The target is a GNAT-family acetyltransferase from Thermaceae, and the sequence used here may be one domain of the full protein. Its binding site centres on a short, largely hydrophobic helix, bordered by loops and a strand that carry acidic side chains.

Target sequence: MEPLRLTPVDEAGRRLIESWFEDPELARRLSPPDAAWWLLQHGTPGVELWLAWEGGEAVGYVQGEPDEHDPAAFHFAFAVRPDLRGQGYGKRIVRAMLEHPSLAPYRRFVASVEPDNLPSLRSLQALGFAPHSPEPDENGFLALGYARPGP

The starting design is a helical minibinder of 73 residues: MTPYEQIFRELKFLYKWLRSPNVTRDDLLEIRRRLYELEEIIRPYLAAGRPEFARLFEIALRTLKIVEAKLAQ

Predicted complex (target, then binder):
Amino acid sequence: MEPLRLTPVDEAGRRLIESWFEDPELARRLSPPDAAWWLLQHGTPGVELWLAWEGGEAVGYVQGEPDEHDPAAFHFAFAVRPDLRGQGYGKRIVRAMLEHPSLAPYRRFVASVEPDNLPSLRSLQALGFAPHSPEPDENGFLALGYARPGP
Amino acid sequence: MTPYEQIFRELKFLYKWLRSPNVTRDDLLEIRRRLYELEEIIRPYLAAGRPEFARLFEIALRTLKIVEAKLAQ
């Protein structure tokens, strides 16, 4: 299976991602992006914001940034295009991110996921992510972490 | 920290607070007040020919639109 290609989100990509948030499940799981959010991403040092492609079709996106306190840790969120859910794209998107050269300096990767978001949990766990704690945080999210094998 | 970095960090904090699931009406009023203060802090930099501060001003304006929409509900 060919790896998904990751490209930086441009203006057309922003509109495409925003259109996916018309889907109620996506909007419930991830806050819909808005103009302020896009500007804040552009201004945040180390932010990566990518569309994921299979051939000519955008299948999802990844957004992430360095941890505020640990420069070796990268926090991210990902989404599959709503009409492509249940086809294994979540795992493939996260795999493509983990293999991306821009993230080679990072040692630890963290995603925050609601406990009942089983598809996202399965995608992450299939790649070796595990919960940092059995209990959700104050906003109801589990933090799942992955550490690269040692150097 | 530079004034630019200080303002950006405050904008990011206010945006995250605004988007938290636990935000209250009193929170929205305080966020709005602080955004107005940031706008006033930014204006002299724009007037002094520091165009990079236009981005900060735009973030403040766009965040204010969301606050106002929520307060109107």
């Amino acid at each position: 299976m060919e790896p998904l290609r990751l490209t930086p989100v441009d203006e057309a990509g922003r509109r495409l991602i925003e259109s996916w948030f018309e889907d109620p499940e996506l909007a419930r799981r991830l806050s819909p992006p808005d103009a302020a959010w896009w500007l804040l991403q552009h201004g945040t040092p180390g932010v990566e914001l990518w569309l994921a492609w299979e051939g000519g079709e955008a299948v999802g996106y990844v957004q992430g940034e360095p941890d505020e306190h640990d420069p070796a840790a990268f926090h991210f969120a990902f989404a599959v295009r709503p009409d492509l859910r249940g086809q294994g794209y979540g795992k493939r998107i996260v795999r493509a991110m983990l293999e991306h050269p821009s993230l080679a300096p990072y040692r630890r990767f963290v995603a925050s996921v609601e406990p009942d978001n089983l598809p996202s949990l399965r995608s992450l766990q299939a790649l070796g992510f595990a919960p940092h704690s059995p209990e959700p945080d104050e906003n109801g999210f589990l933090a799942l972490g992955y550490a690269r094998p040692g150097p | 920290m530079t004034p630019y970095e200080q303002i950006f960090r405050e904008l990011k904090f206010l945006y995250k607070w605004l988007r938290s699931p636990n935000v209250t009406r009193d929170d929205l009023l305080e966020i709005r007040r602080r955004l107005y203060e940031l706008e006033e802090i930014i204006r002299p930099y724009l007037a002094a020919g520091r165009p990079e501060f236009a981005r900060l001003f735009e973030i403040a304006l766009r965040t204010l639109k969301i606050v106002e929409a929520k307060l109107a509900q």

Binder helices 1 and 3 face the target helix around Ala36, Leu39 and Leu40. Each step mutates the template, meaning the best design so far, and is compared with it. All structures and binding effects are model predictions, so experiments might show something different.

Problem 1. What does p.Thr63Leu, in binder helix 3, do to binding?

Solution. It is predicted to impair binding, so the starting design remains the template. Threonine and leucine both only graze target Ala36, while binder Arg55 gains a hydrogen bond to the backbone of target Leu39. These contacts do not explain the loss.

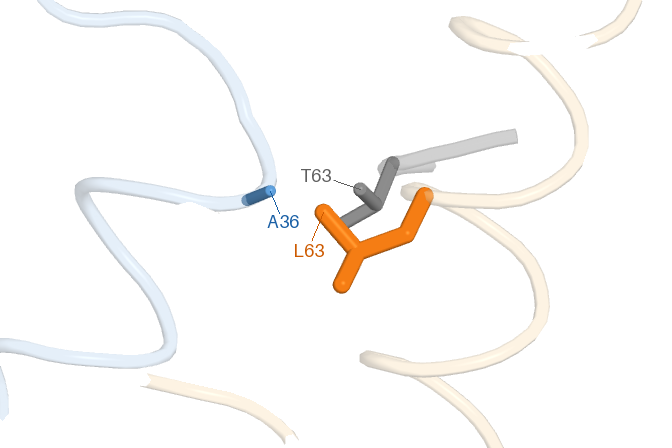
The mutation p.Thr63Leu beside target Ala36, with the old side chain gray, the new one orange and target residues blue. Dashes in these pictures mark polar contacts in a single prediction; only those that persist from model to model count as bonds in the text.

Problem 2. How does p.Arg19Tyr, in binder helix 1, fare?

Solution. It ranks far lower and is dropped. Binder Arg19 forms a salt bridge with target Asp34 and a hydrogen bond to the backbone of target Pro32. The variant cannot be placed reliably on the target, plausibly because a neutral ring cannot replace the charge pairing.

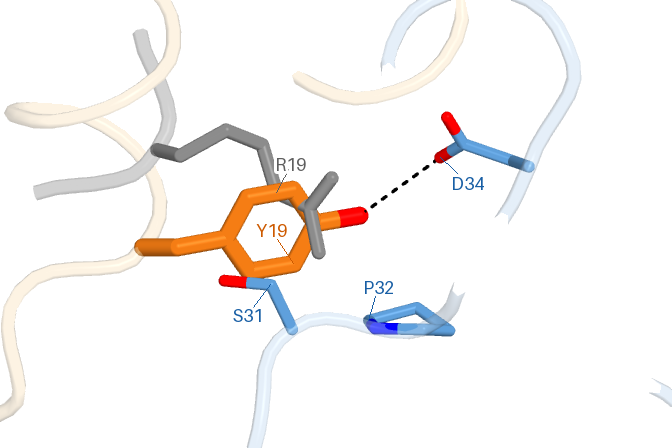
The mutation p.Arg19Tyr near target Ser31, Pro32 and Asp34.

Problem 3. What about p.Arg19Lys at the same position?

Solution. The variant is predicted to bind more tightly and becomes the template. Lysine keeps the salt bridge to target Asp34 while giving up the backbone hydrogen bond. Together, the two mutations suggest that positive charge is what matters here, although the contacts leave lysine's advantage over arginine unexplained.

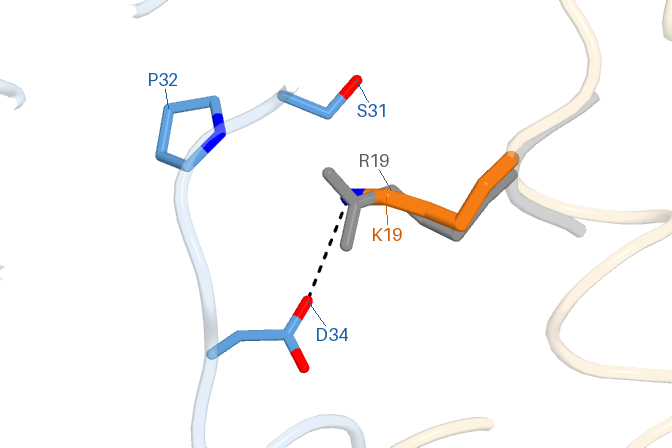
The mutation p.Arg19Lys near target Ser31, Pro32 and Asp34.

Problem 4. One turn earlier in helix 1, what follows from p.Tyr15Asn?

Solution. Predicted binding is greatly impaired, and the template stands. Binder Tyr15 hydrogen-bonds to target Asp34 and nestles against that residue, Ala36, Trp37 and Leu40. With asparagine, no dependable binding mode emerges; the short amide probably cannot fill the ring's space.

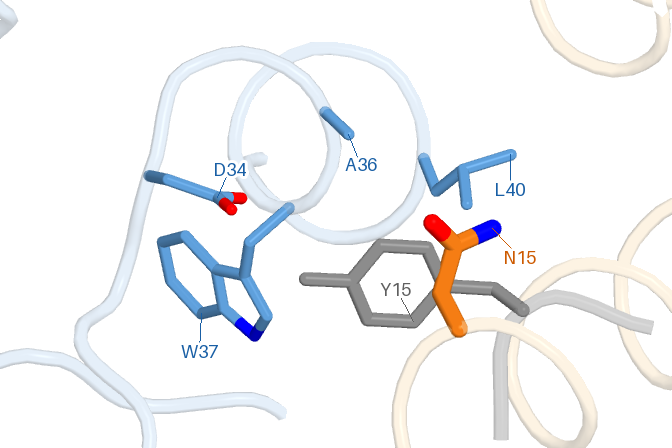
The mutation p.Tyr15Asn among target Asp34, Ala36, Trp37 and Leu40.

Problem 5. How does p.Phe8Gln, nearer the start of helix 1, compare?

Solution. It ranks far lower, so phenylalanine stays. The ring of binder Phe8 rests on target Leu40, Gly43 and Thr44, whereas the glutamine variant has no convincing placement. A flexible polar side chain is likely a poor cover for this patch.

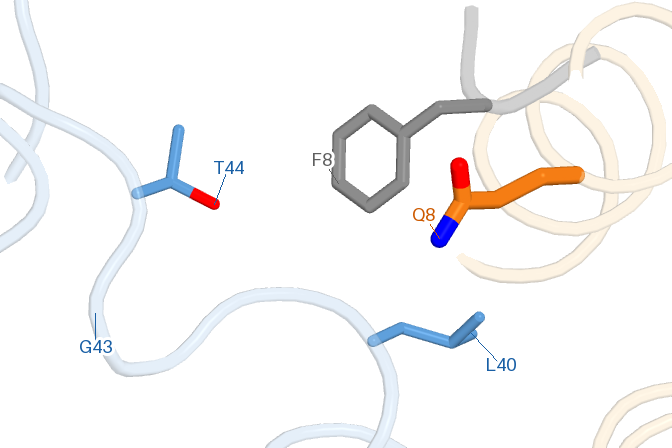
The mutation p.Phe8Gln beside target Leu40, Gly43 and Thr44.

Problem 6. This step combines p.Arg55His, p.Arg62Ile and p.Thr63Tyr in helix 3. What happens?

Solution. The combination is predicted to bind much more weakly and is discarded. In the template, binder Arg55 hydrogen-bonds to the backbone of target Leu39 and leans on target His42. Binder Arg62 lies against target Ala35 and Ala36, and binder Thr63 brushes the latter. The variant's position on the target is uncertain, and no single mutation can be blamed.

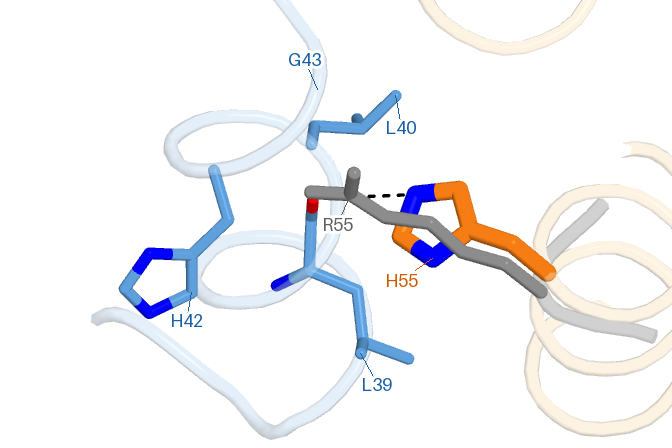
The mutation p.Arg55His near target Leu39, Leu40, His42 and Gly43.

Problem 7. What is the effect of p.Phe8Ser in helix 1?

Solution. The design ranks lower and is set aside. Serine makes no lasting contact with the target, and is presumably too small to cover target Leu40, Gly43 and Thr44 as the ring does.

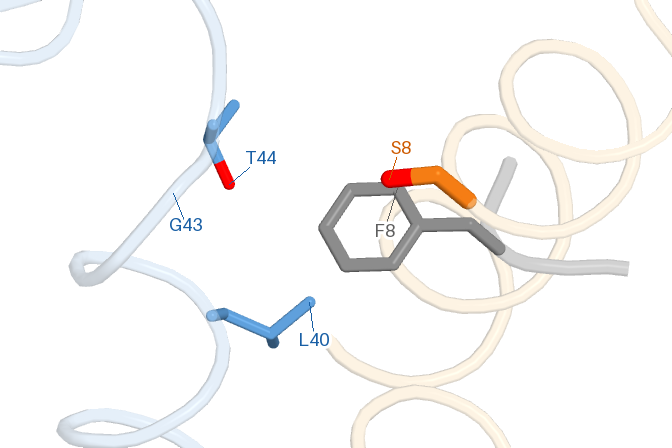
The mutation p.Phe8Ser beside target Leu40, Gly43 and Thr44.

Problem 8. Where does p.Glu58Tyr, in helix 3, rank?

Solution. It ranks lower, leaving glutamate in place. Both side chains lie against target Leu39, so the bulkier ring finds no new partner. The contacts give no clear cause for the decline.

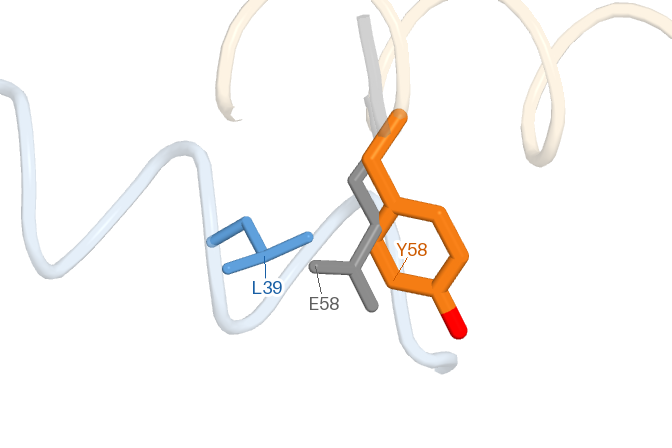
The mutation p.Glu58Tyr beside target Leu39.

Problem 9. How does the binder respond to p.Phe8Arg?

Solution. It is predicted to bind more weakly, and the template is unchanged. Arginine touches target Leu40 and Thr44, hydrogen-bonds to the Leu40 backbone and forms a salt bridge with target Glu65. However, the contact with target Gly43 disappears, as does that between binder Pro21 and target Asn139. As with glutamine and serine, polar chemistry seems unable to replace the ring's hydrophobic packing.

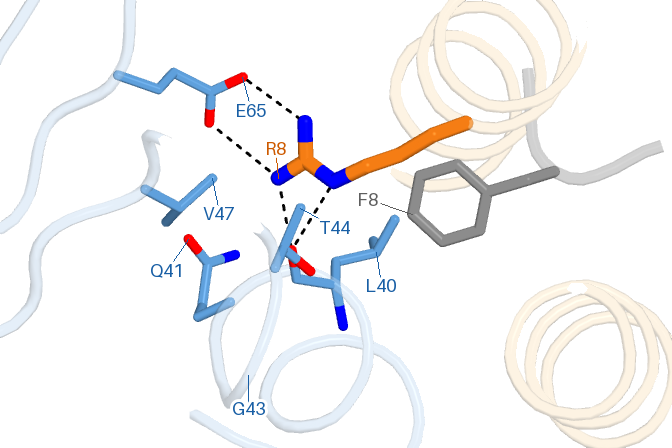
The mutation p.Phe8Arg with target Leu40, Gln41, Gly43, Thr44, Val47 and Glu65.

Problem 10. What does p.Tyr15Met do in helix 1?

Solution. It is predicted to impair binding severely and is not kept. No reliable arrangement of the complex is found. Methionine is hydrophobic, but lacks both the flat ring that meets target Ala36, Trp37 and Leu40 and the hydroxyl that can bond to target Asp34.

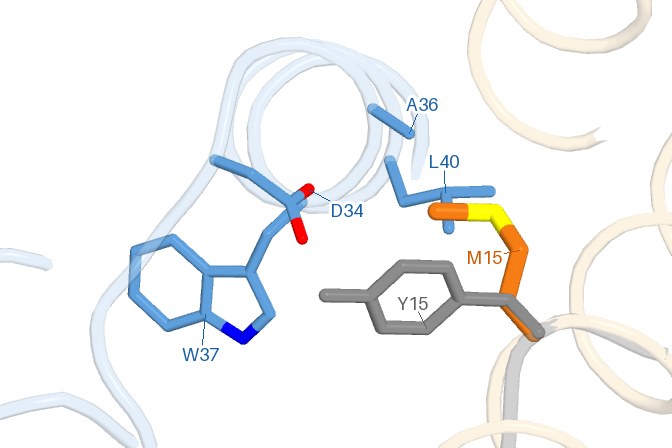
The mutation p.Tyr15Met, overlaid on the template's pose, with target Asp34, Ala36, Trp37 and Leu40.

Problem 11. And how does p.Tyr15Val compare?

Solution. This variant also ranks far lower, so tyrosine remains. Valine is short and branched, and the design again lacks a trustworthy placement. The three replacements suggest that the site needs tyrosine's ring, its hydrogen bond to target Asp34, or both.

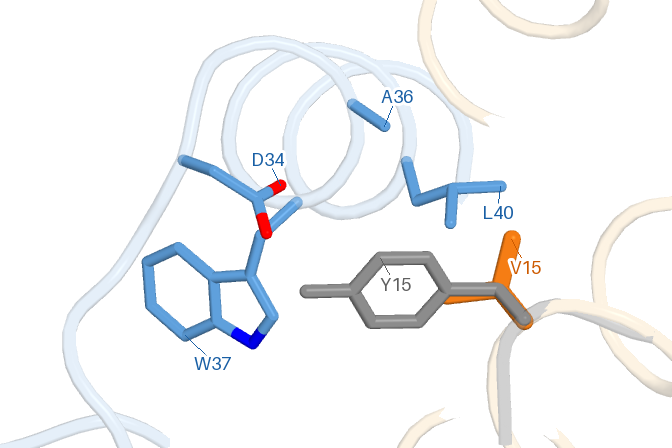
The mutation p.Tyr15Val, overlaid on the template's pose, with target Asp34, Ala36, Trp37 and Leu40.

Problem 12. What follows from p.Arg55Tyr in helix 3?

Solution. The design is predicted to bind far more tightly and becomes the template. Tyrosine gives up arginine's contact with target His42, but keeps the backbone hydrogen bond to target Leu39, adds one to the backbone of target Gly43 and lies against both. Glycine leaves the backbone accessible, which may let a rigid ring settle close.

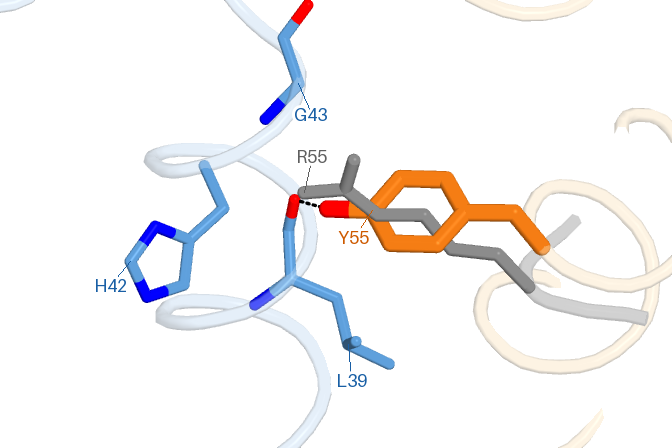
The mutation p.Arg55Tyr near target Leu39, His42 and Gly43.

Problem 13. This step joins p.Arg9Lys and p.Lys16Tyr in helix 1 with p.Tyr55Val in helix 3. What is the net effect?

Solution. The set is predicted to improve binding, and all three mutations enter the template. Binder Lys9 preserves arginine's salt bridge with target Glu68. Where binder Lys16 has no stable partner, Tyr16 rests on target Trp37 and hydrogen-bonds to it and to target Gln41. Binder Val55 loses tyrosine's hydrogen bonds and only skims target Leu39. The new contacts at position 16 may outweigh that loss, but no variant isolates them.

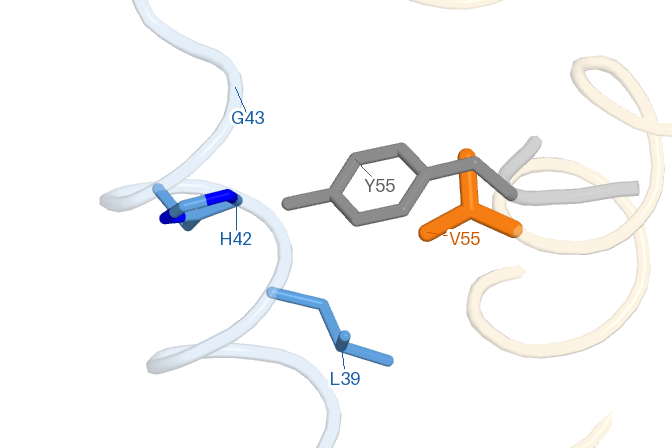
The mutation p.Tyr55Val near target Leu39, His42 and Gly43.

Problem 14. What does reversing a charge in helix 3, with p.Arg62Glu, do?

Solution. Predicted binding is essentially unchanged, and the template keeps arginine. Either residue lies against target Ala35 and Ala36, which suggests that this contact depends on the side chain's carbon atoms more than its charge.

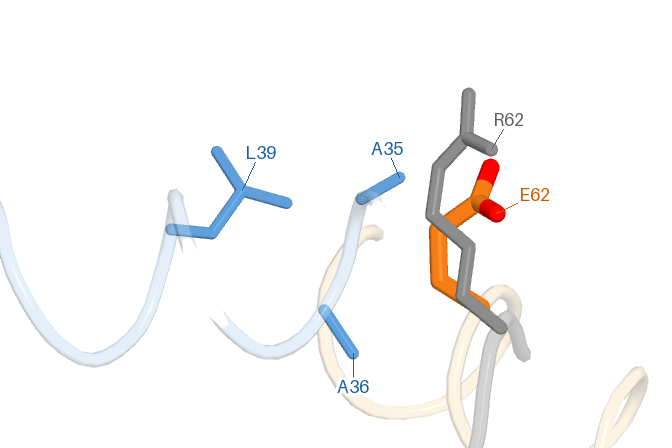
The mutation p.Arg62Glu beside target Ala35, Ala36 and Leu39.

Problem 15. How does p.Lys12Leu in helix 1 fare together with p.Glu58Tyr and p.Arg62Ile in helix 3?

Solution. The variant ranks far lower, and none of its mutations is kept. Leucine retains binder Lys12's contact with target Leu40, but loses its hydrogen bond to target Thr44 and its salt bridge with target Glu65. The bridge between binder Lys9 and target Glu68 also goes. Binder Tyr58 still meets target Leu39, and binder Ile62 the two target alanines. The lost polar contacts are a plausible cause, though p.Glu58Tyr, which ranks lower alone on an earlier template, may contribute.

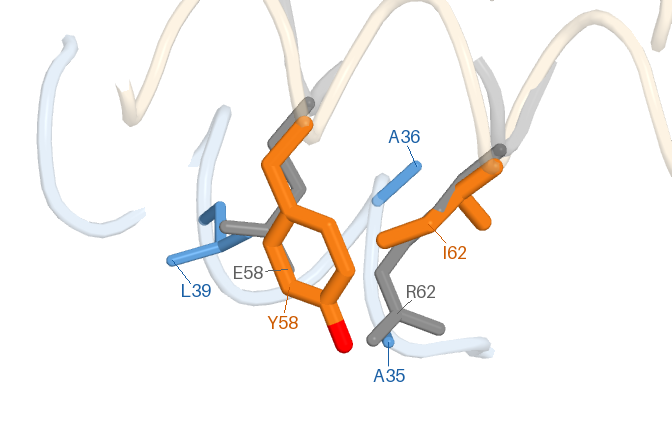
The mutations p.Arg62Ile and p.Glu58Tyr beside target Ala35, Ala36 and Leu39.

Problem 16. Where does p.Arg62Tyr, in helix 3, rank?

Solution. It ranks about level with the template, which is retained. Tyrosine keeps the contacts with target Ala35 and Ala36 and reaches target Leu39, but binder Glu58 loses its own contact with that leucine. The gain and loss may cancel.

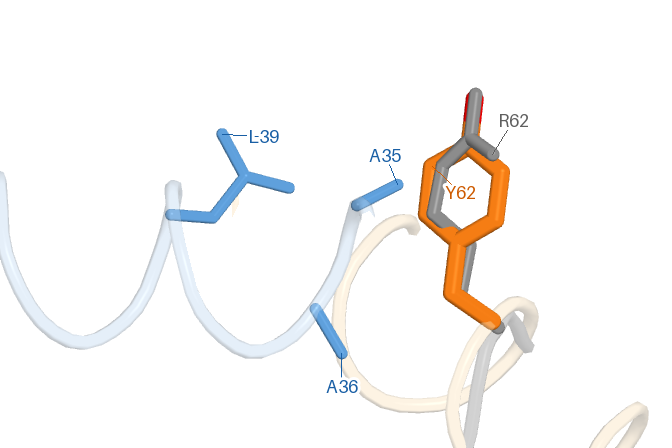
The mutation p.Arg62Tyr beside target Ala35, Ala36 and Leu39.

The best design overall comes from step 13. It differs from the start by p.Arg9Lys, p.Lys16Tyr, p.Arg19Lys and p.Arg55Val, ranks far higher, and has a confidently predicted interface.

Final sequence: MTPYEQIFKELKFLYYWLKSPNVTRDDLLEIRRRLYELEEIIRPYLAAGRPEFAVLFEIALRTLKIVEAKLAQ

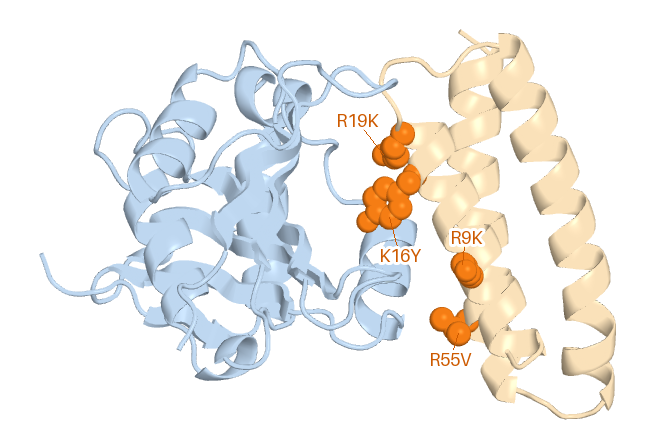
The final complex, with the target pale blue, the binder pale orange and side chains that differ from the start as orange spheres.

The predictions favor a binder whose helix 1 lays aromatic rings on the target helix. Binder Phe8 covers target Leu40, Gly43 and Thr44, while binder Tyr15 sits among target Ala36, Trp37 and Leu40 and bonds to Asp34. Binder Tyr16 extends this surface to target Trp37 and Gln41, though it is tested only in combination. Positive side chains suit the acidic rim, with binder Lys9, Lys12 and Lys19 pairing with target Glu68, Glu65 and Asp34, respectively. In the following loop, binder Pro21 rests on target Asn139 and Phe141, and binder Asn22 bonds to the backbone of target Glu138.

On helix 3, binder Glu58 and Ile59 cover target Leu39, and position 62 accepts arginine, glutamate or tyrosine about equally. Tyrosine is strongly favored over arginine at position 55, although the best design has valine there and Tyr55 with Tyr16 remains untested. The predictions argue against polar replacements for binder Phe8, non-aromatic ones for Tyr15, tyrosine at 19 or 58, leucine at 63 and, less certainly, removing the charge at 12.